# Shaping a minibinder against a ParB/Sulfiredoxin domain

The target is a bacterial ParB/Sulfiredoxin domain-containing protein, possibly a single domain of it. The binder has 65 residues.

Target sequence: MAKPSTADIIWLTDVEEHDYAAAASYLALLWREDRVAEVVEHLQAAPLVQFRAKDIFRASQLSLLGISNSHVEKDRSKIRKGEGLSPLLLVRDEANGKVVIADGYHRLCALYGVDEDAWVHCKIV

Starting binder: YSPEERRILLRLGDALAEGKPGIEAMRREINASPPEVVRQIQQVFQEHDADKEAVRRYLERLRAQ

Here is the predicted structure of the unmutated complex.
């Protein structure tokens, strides 16, 4: 069975608005409320950029999930159907030498399974 | 999980039940924890799409194991 290629991945032209609230909720575990608000504001203003899936994943230091996870399977289904993906929201954590995935971890896992070299649309601050 | 990881994860579950004051106290403890412990907490939240209730239920199941 042929695997989807990078050319089959459709990206929305901007981040879905509810993803910023999701990012804030996650970041609140890590940082004080005033820093979280500042970071989310910067993400809203940031331009869209692209990084390779493998680079984001390695910088995140997280474990890869496969399609056995229902959220990853859902995102793989979106890719298969040609549905648009919301760009990822990333934050540089220079003090710890890593990138925090504020939103989009399951999308990254799904994309990695398609092509680890895929260009991932994201915002990073 | 290591014993230290388990201890902190179970404390996180209790903190999530307490709401904002518990989460604030846990945030300070997370920031003082070794990077491997912080990574495990982040991994648990990421696996559950940052859904605090889903994480709390997961951690309740972990306690029973």

The target's site includes a largely hydrophobic stretch, with Y26, L29 and L30 on a helix and W31 just beyond. It continues across loop residues Q61, L62, S63 and L65, strand residue K98, and helical Y105 and H106.

All structures and binding outcomes here are computed predictions, not measurements. Each design is compared with its parent, the best design so far, and mutations always refer to the binder.

## Design 1: Q46S+D49T

Binder Q46, in helix 3, lies against target Y26, L62 and Y105 and hydrogen-bonds with target I101 and H106. Binder loop residue D49 touches target H71 and H106.

In the prediction, this variant seems to bind less strongly than the parent. No reliable pose emerges, and either mutation could be responsible.

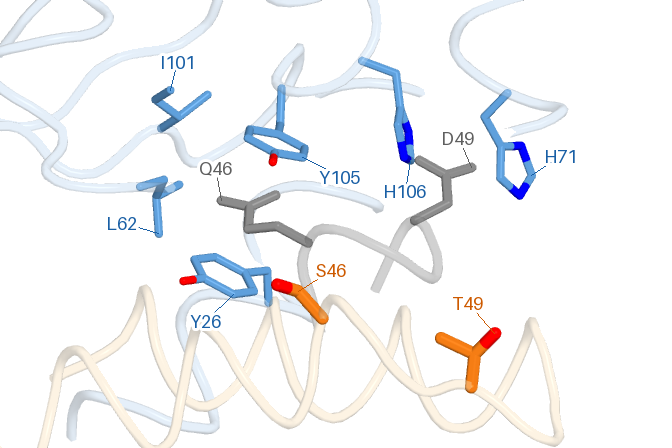
Q46S+D49T on the parent's pose near target Y26, Y105 and H106, with old side chains gray, new ones orange and target residues blue. Dashes in these pictures mark polar contacts in a single prediction; the text goes by what most predictions agree on, which may be fewer bonds.

## Design 2: I23L+F45I+Q46S

Binder I23, in helix 2, grazes target L29. In helix 3, F45 rests on target Y26 and L29, and Q46 reaches the backbone of target I101.

The predicted affinity exceeds the parent's, and all three mutations are carried forward. L23 has no steady contact, I45 keeps both partners, and S46 hydrogen-bonds to target Y26 while touching target Y105. Binder D49 leaves target H71. Smaller side chains may seat helix 3 better, but no single mutation can be credited.

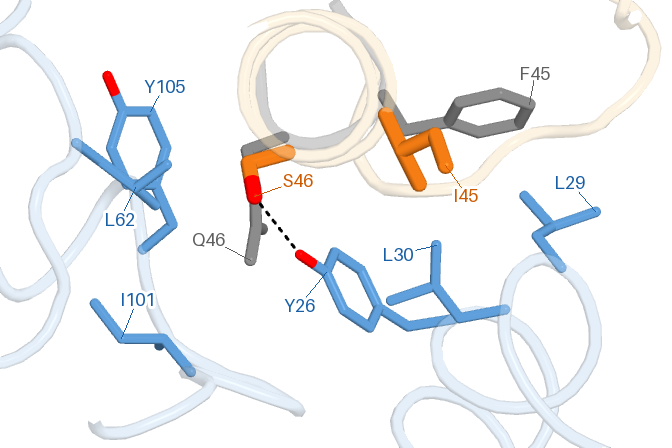
F45I and Q46S beside target Y26, L29 and Y105.

## Design 3: I30E+Q43E

Binder I30, in helix 2, brushes target L29. Q43, in helix 3, packs against target L62 and S63, hydrogen-bonding to the target's S63 backbone and Y105.

This binder is expected to bind far less avidly than the parent, and its placement is uncertain. Glutamate lacks glutamine's hydrogen-bond donor, and a charge at position 30 may disturb hydrophobic packing.

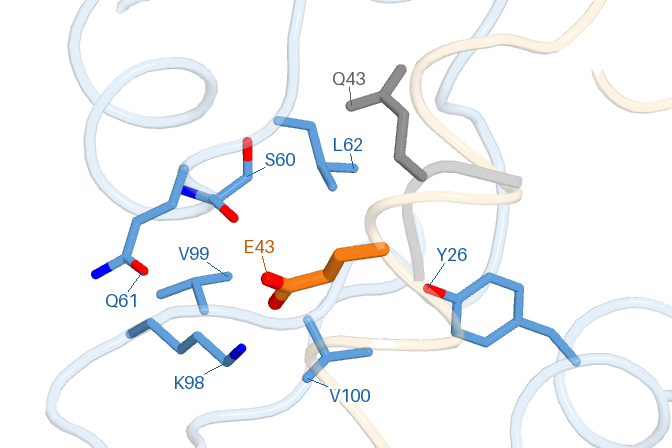
Q43E on the parent's pose near target Q61, L62 and K98.

## Design 4: K20E+E47W

Binder K20, in helix 2, just reaches target E33. E47, in helix 3, lies against target L65 and Y105, and its backbone hydrogen-bonds to target H106.

With K20E+E47W, the modelled association deteriorates sharply, leaving no dependable pose. The reversed charge could repel target E33, or tryptophan could be too bulky here.

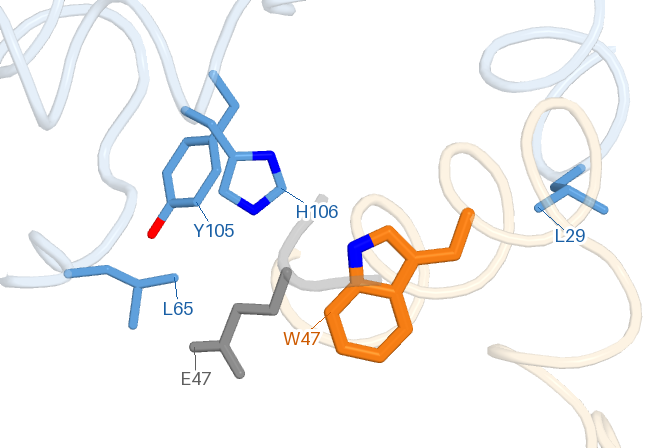
E47W on the parent's pose near target L65, Y105 and H106.

## Design 5: K20I+R39S+A50E

Binder K20 lightly contacts target E33, R39 in helix 3 leans on target Q61, and loop residue A50 sits against target Y26.

Under these mutations, predicted binding is much worse. The new contacts cannot be assigned. Serine may be too short to reach target Q61, while glutamate brings bulk and charge where a methyl group met an aromatic ring.

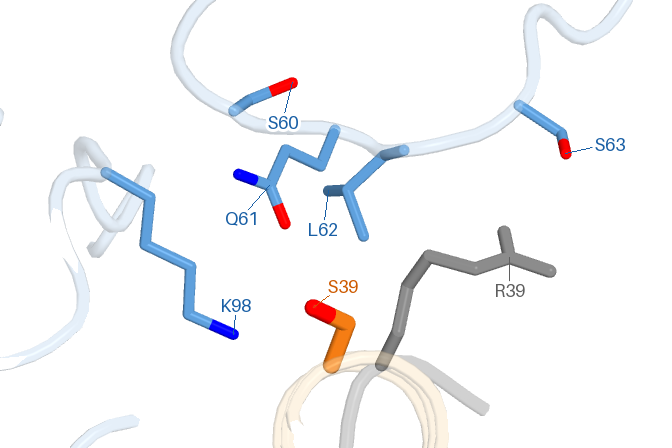
R39S on the parent's pose near target Q61 and K98.

## Design 6: I41V+I45L+S46Q

All three positions lie in binder helix 3. I41 skims target L30, I45 contacts target Y26 and L29, and S46 hydrogen-bonds to target Y26.

The variant is predicted to bind less strongly than the parent. V41 has no steady contact, and L45 keeps the same partners. Q46 recovers its original contacts in place of serine's hydrogen bond, and binder D49 returns to target H71. A longer set of contacts need not mean a better fit, and these do not explain the loss.

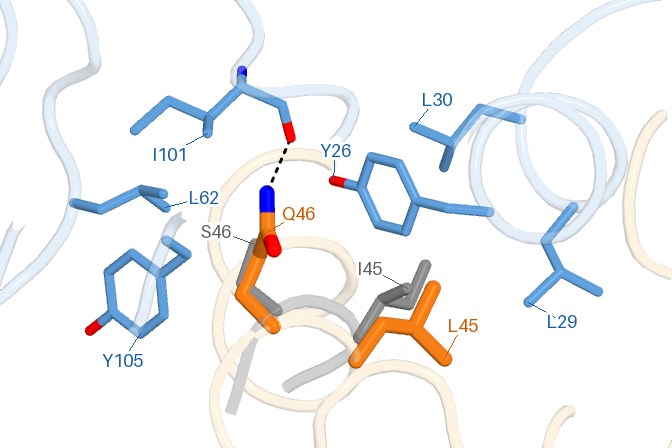
I45L and S46Q among target Y26, L29, I101 and Y105.

## Design 7: M26F

Binder M26, in helix 2, makes no lasting contact with the target.

The computed affinity conferred by M26F exceeds the parent's, making this the new parent. F26 only grazes target L29. The rigid ring may fill out the edge of the hydrophobic patch or firm up the binder's own packing.

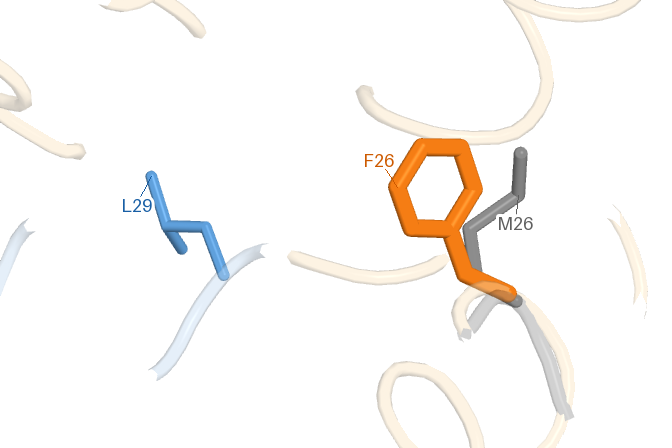
M26F beside target L29.

## Design 8: Q43N+E47L

Binder Q43 hydrogen-bonds to the target's S63 backbone and Y105. Binder E47 touches target L65, with a backbone hydrogen bond to target H106.

This binder should, by prediction, bind far less avidly than the parent. It has no trustworthy pose. Asparagine keeps the amide but is one carbon shorter, perhaps too short for those hydrogen bonds. E47L may contribute too.

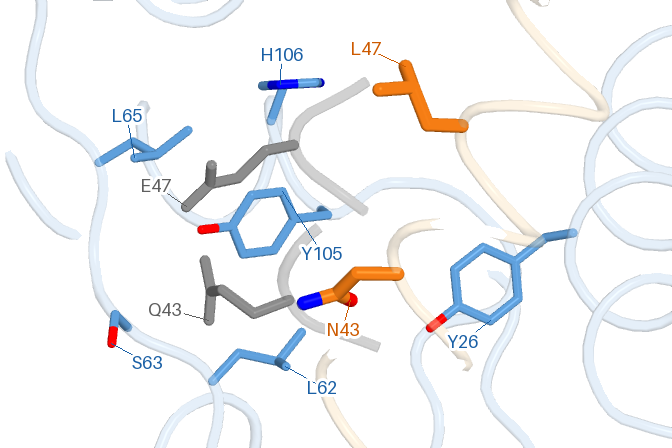
Q43N+E47L on the parent's pose near target S63, L65 and Y105.

## Design 9: S46F

Binder S46 sits against target Y105 and hydrogen-bonds to target Y26.

With S46F, the predicted association weakens greatly, and the binder cannot be placed with confidence. This single mutation removes a hydroxyl and adds a large ring, suggesting that the space by the two tyrosines suits a small polar residue.

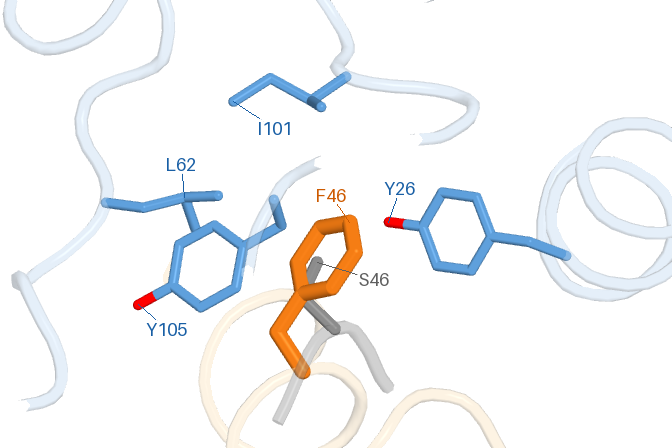
S46F among target Y26, L62, I101 and Y105.

## Design 10: K52S

Binder K52, in helix 4, lies against target L29.

Under K52S, computed binding is far worse, with no reliable pose. Lysine carries a long hydrocarbon stem beneath its charge, and that stem plausibly covers the target leucine as serine cannot. The lost charge may also matter.

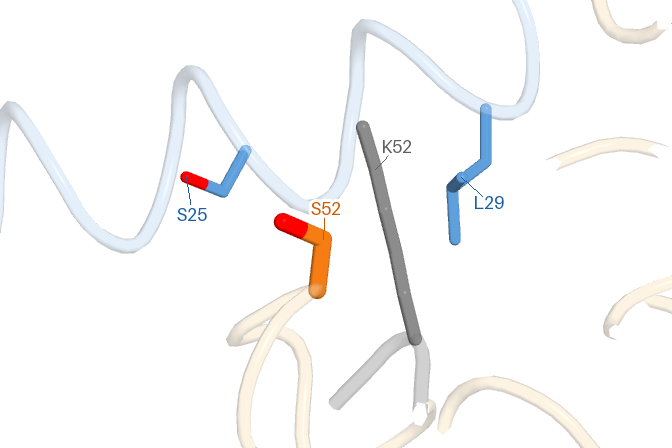
K52S near target S25 and L29.

## Design 11: L23E

In the current parent, binder L23 makes glancing contact with target L29.

The L23E variant seems, in the model, to bind much less strongly than the parent. Yet E23 packs more fully against target L29. A carboxylate beside a leucine may give up water without gaining a polar partner, so closer contact can be costly.

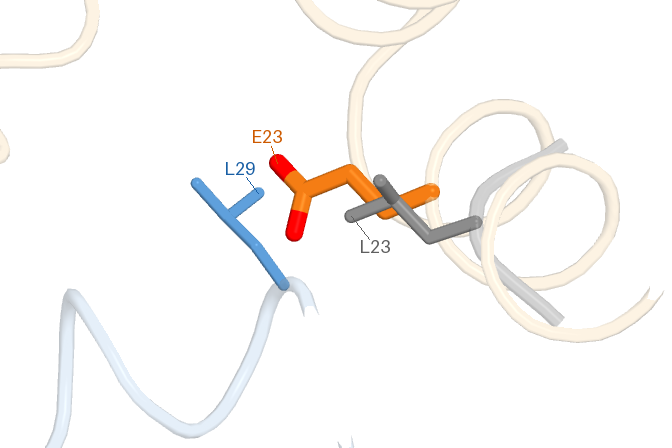
L23E beside target L29.

## Design 12: R27Q+S46L+A50H

Binder R27, in helix 2, hydrogen-bonds to the backbones of target A28 and W31 and lies along target L30, W31 and R32. Binder S46 and A50 both meet target Y26.

The predicted affinity trails the parent's by a wide margin. Q27 keeps both hydrogen bonds but leaves target R32. L46 loses the bond to target Y26, though it packs against target Y26, L62 and Y105, and its backbone replaces that of binder E47 in bonding to target H106. H50 touches target A22 and Y26, and binder D49 regains target H71. The larger residues may shift helix 3 unfavorably.

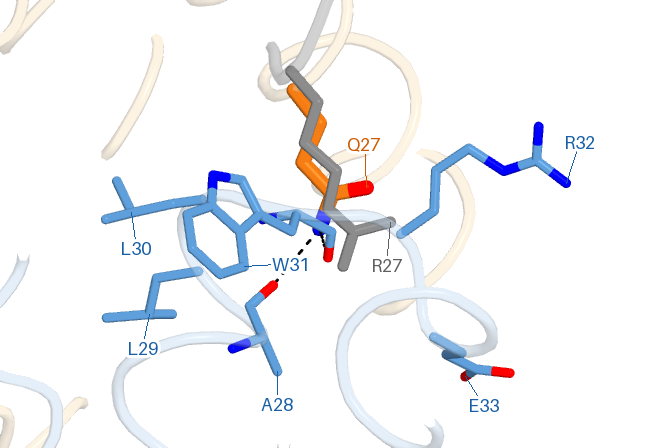
R27Q near target A28, L30, W31 and R32.

## Design 13: I41V

Binder I41, in helix 3, has no persistent target contact in this parent.

The binder with I41V is expected to bind more avidly, and it becomes the parent. V41 lightly touches target L30. Removing one carbon may let the helices settle more comfortably. This also points toward I45L or S46Q as the liability in design 6, although the parent differed there.

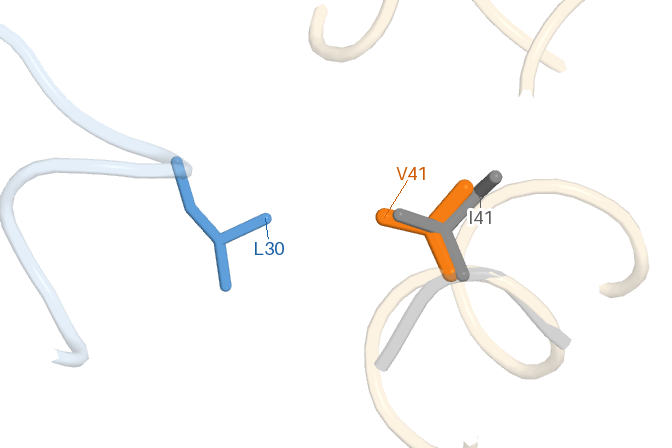
I41V beside target L30.

## Design 14: K20I+L23I+E47D

Binder K20 and L23 brush target E33 and L29, respectively. Binder E47 rests on target L65 and bonds through its backbone to target H106.

With these mutations, the modelled association deteriorates markedly. I20 has no steady contact, and I23 skims target A28 and L29. D47 keeps the backbone bond but no longer reaches target L65, suggesting that length matters at 47, though the three effects cannot be separated.

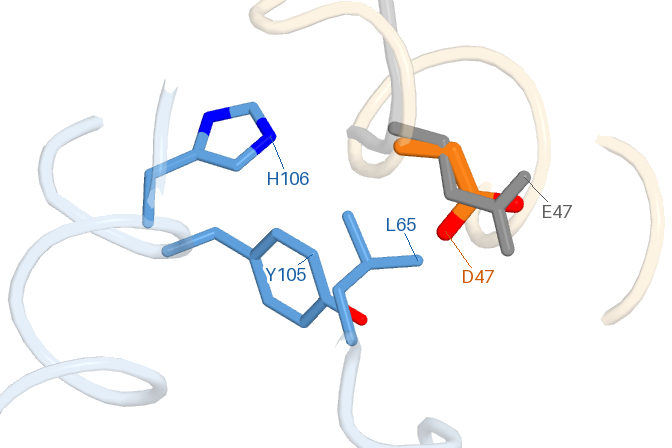
E47D near target L65, Y105 and H106.

## Design 15: F26M+S46Q+A50G

Binder F26 grazes target L29, while binder S46 and A50 engage target Y26.

Under this combination, predicted binding is much worse, and the pose is unresolved. Two mutations undo changes from earlier improvements. Glycine also removes the methyl group that met the target tyrosine and may loosen the loop.

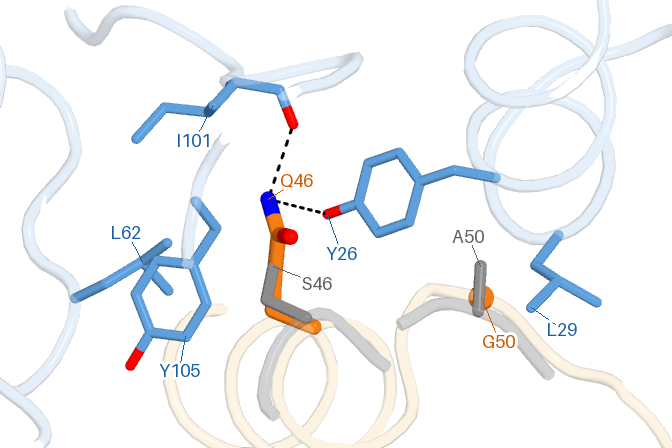
S46Q and A50G near target Y26, L62 and Y105.

## Design 16: R27M+I30K+Q43L

Binder R27 hydrogen-bonds to the target backbone at A28 and W31. Binder I30 just touches target L30, and binder Q43 bonds to target S63 and Y105.

This variant is predicted to bind far less strongly than the parent, with no convincing placement. Neither methionine nor leucine can donate those side-chain hydrogen bonds, and lysine adds charge near a hydrophobic surface. Any of these could contribute.

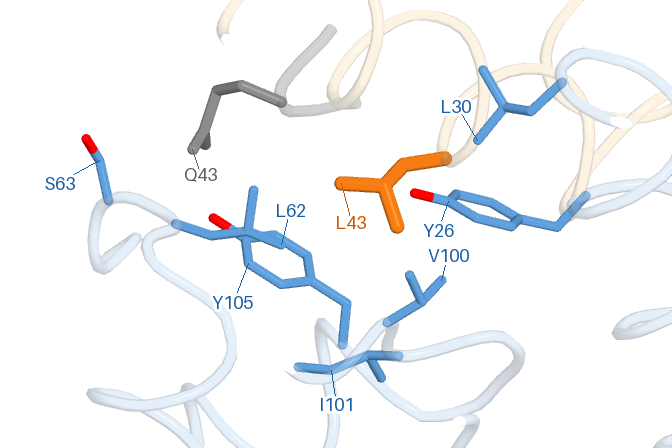
Q43L on the parent's pose near target L62, S63 and Y105.

## Design 17: R27Q+I45E+S46G

Binder R27 holds the target backbone, I45 covers target Y26, L29 and L30, and binder S46 hydrogen-bonds to target Y26.

The computed affinity falls far short of the parent's, and no dependable contacts can be read. Burying glutamate in the hydrophobic patch is a likely cost. Glycine may also destabilize helix 3, and R27Q cannot be excluded.

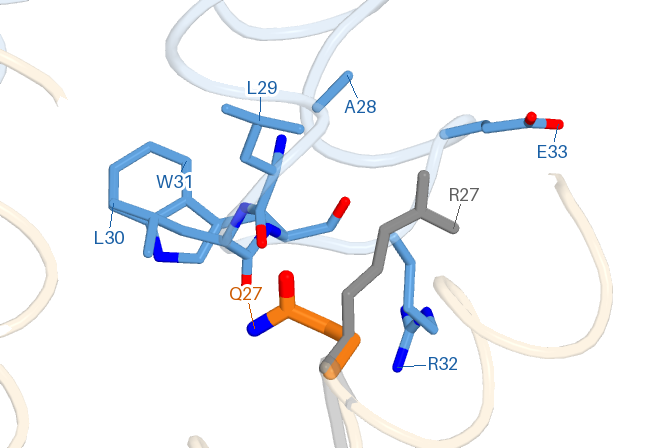
R27Q on the parent's pose near target A28, L30 and W31.

## Design 18: G13A+Q40A

Neither binder G13, in helix 1, nor Q40, in helix 3, consistently touches the target.

This binder is expected to bind more avidly than the parent, and both mutations are kept. Neither alanine makes steady contact, although binder E47 regains packing against target Y105. Alanine favors helices, so a steadier scaffold is plausible, but the contacts do not establish the cause.

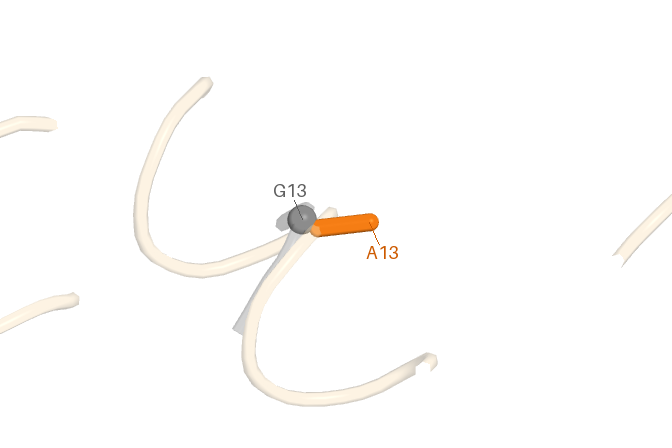
G13A, with no target residue close enough to be drawn.

## The resulting binder: G13A+I23L+M26F+Q40A+I41V+F45I+Q46S

Design 18 is the best overall. It is predicted to bind far better than the starting binder, and its interface is modelled with confidence.

Final binder: YSPEERRILLRLADALAEGKPGLEAFRREINASPPEVVRAVQQVISEHDADKEAVRRYLERLRAQ

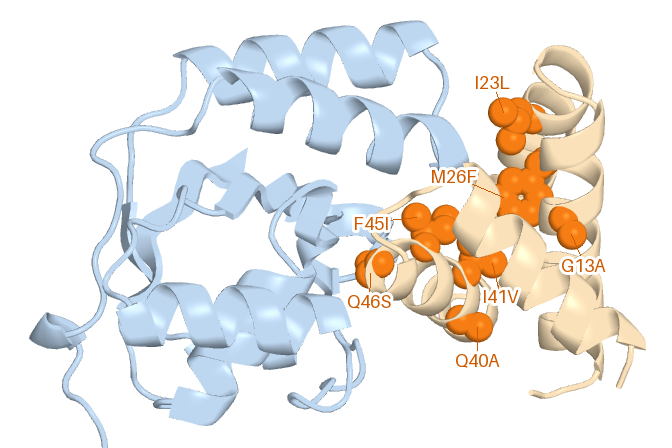
The final complex, with the target pale blue, the binder pale orange and side chains that differ from the start as orange spheres.

## What this target wants from a binder

The predictions favor an interface carried mainly by binder helix 3. Isoleucine at 45 covers target Y26, L29 and L30, while a small serine at 46 hydrogen-bonds to target Y26. Longer polar side chains surround this pair. Binder Q42 bonds to target K98, binder Q43 to target S63 and Y105, and binder R39 and E47 reach target Q61 and L65, respectively.

On the flanks, the favored binder uses R27 to donate hydrogen bonds to the target backbone, D49 to bond with target H106, a compact A50 against target Y26, and a long K52 over target L29. Many of these preferences rest on modelled contacts or combined mutations, so they are less certain than the single-mutation results at 46 and 52.

At the edges, the predictions favor hydrophobic binder residues L23, F26 and V41, together with the alanine pair at 13 and 40 away from the target. They argue against a large ring at 46, negative charge at 23 and shortening 52 to serine. More tentatively, they disfavor charge at 30 or 45 and any of the replacements tried for binder Q43 and E47.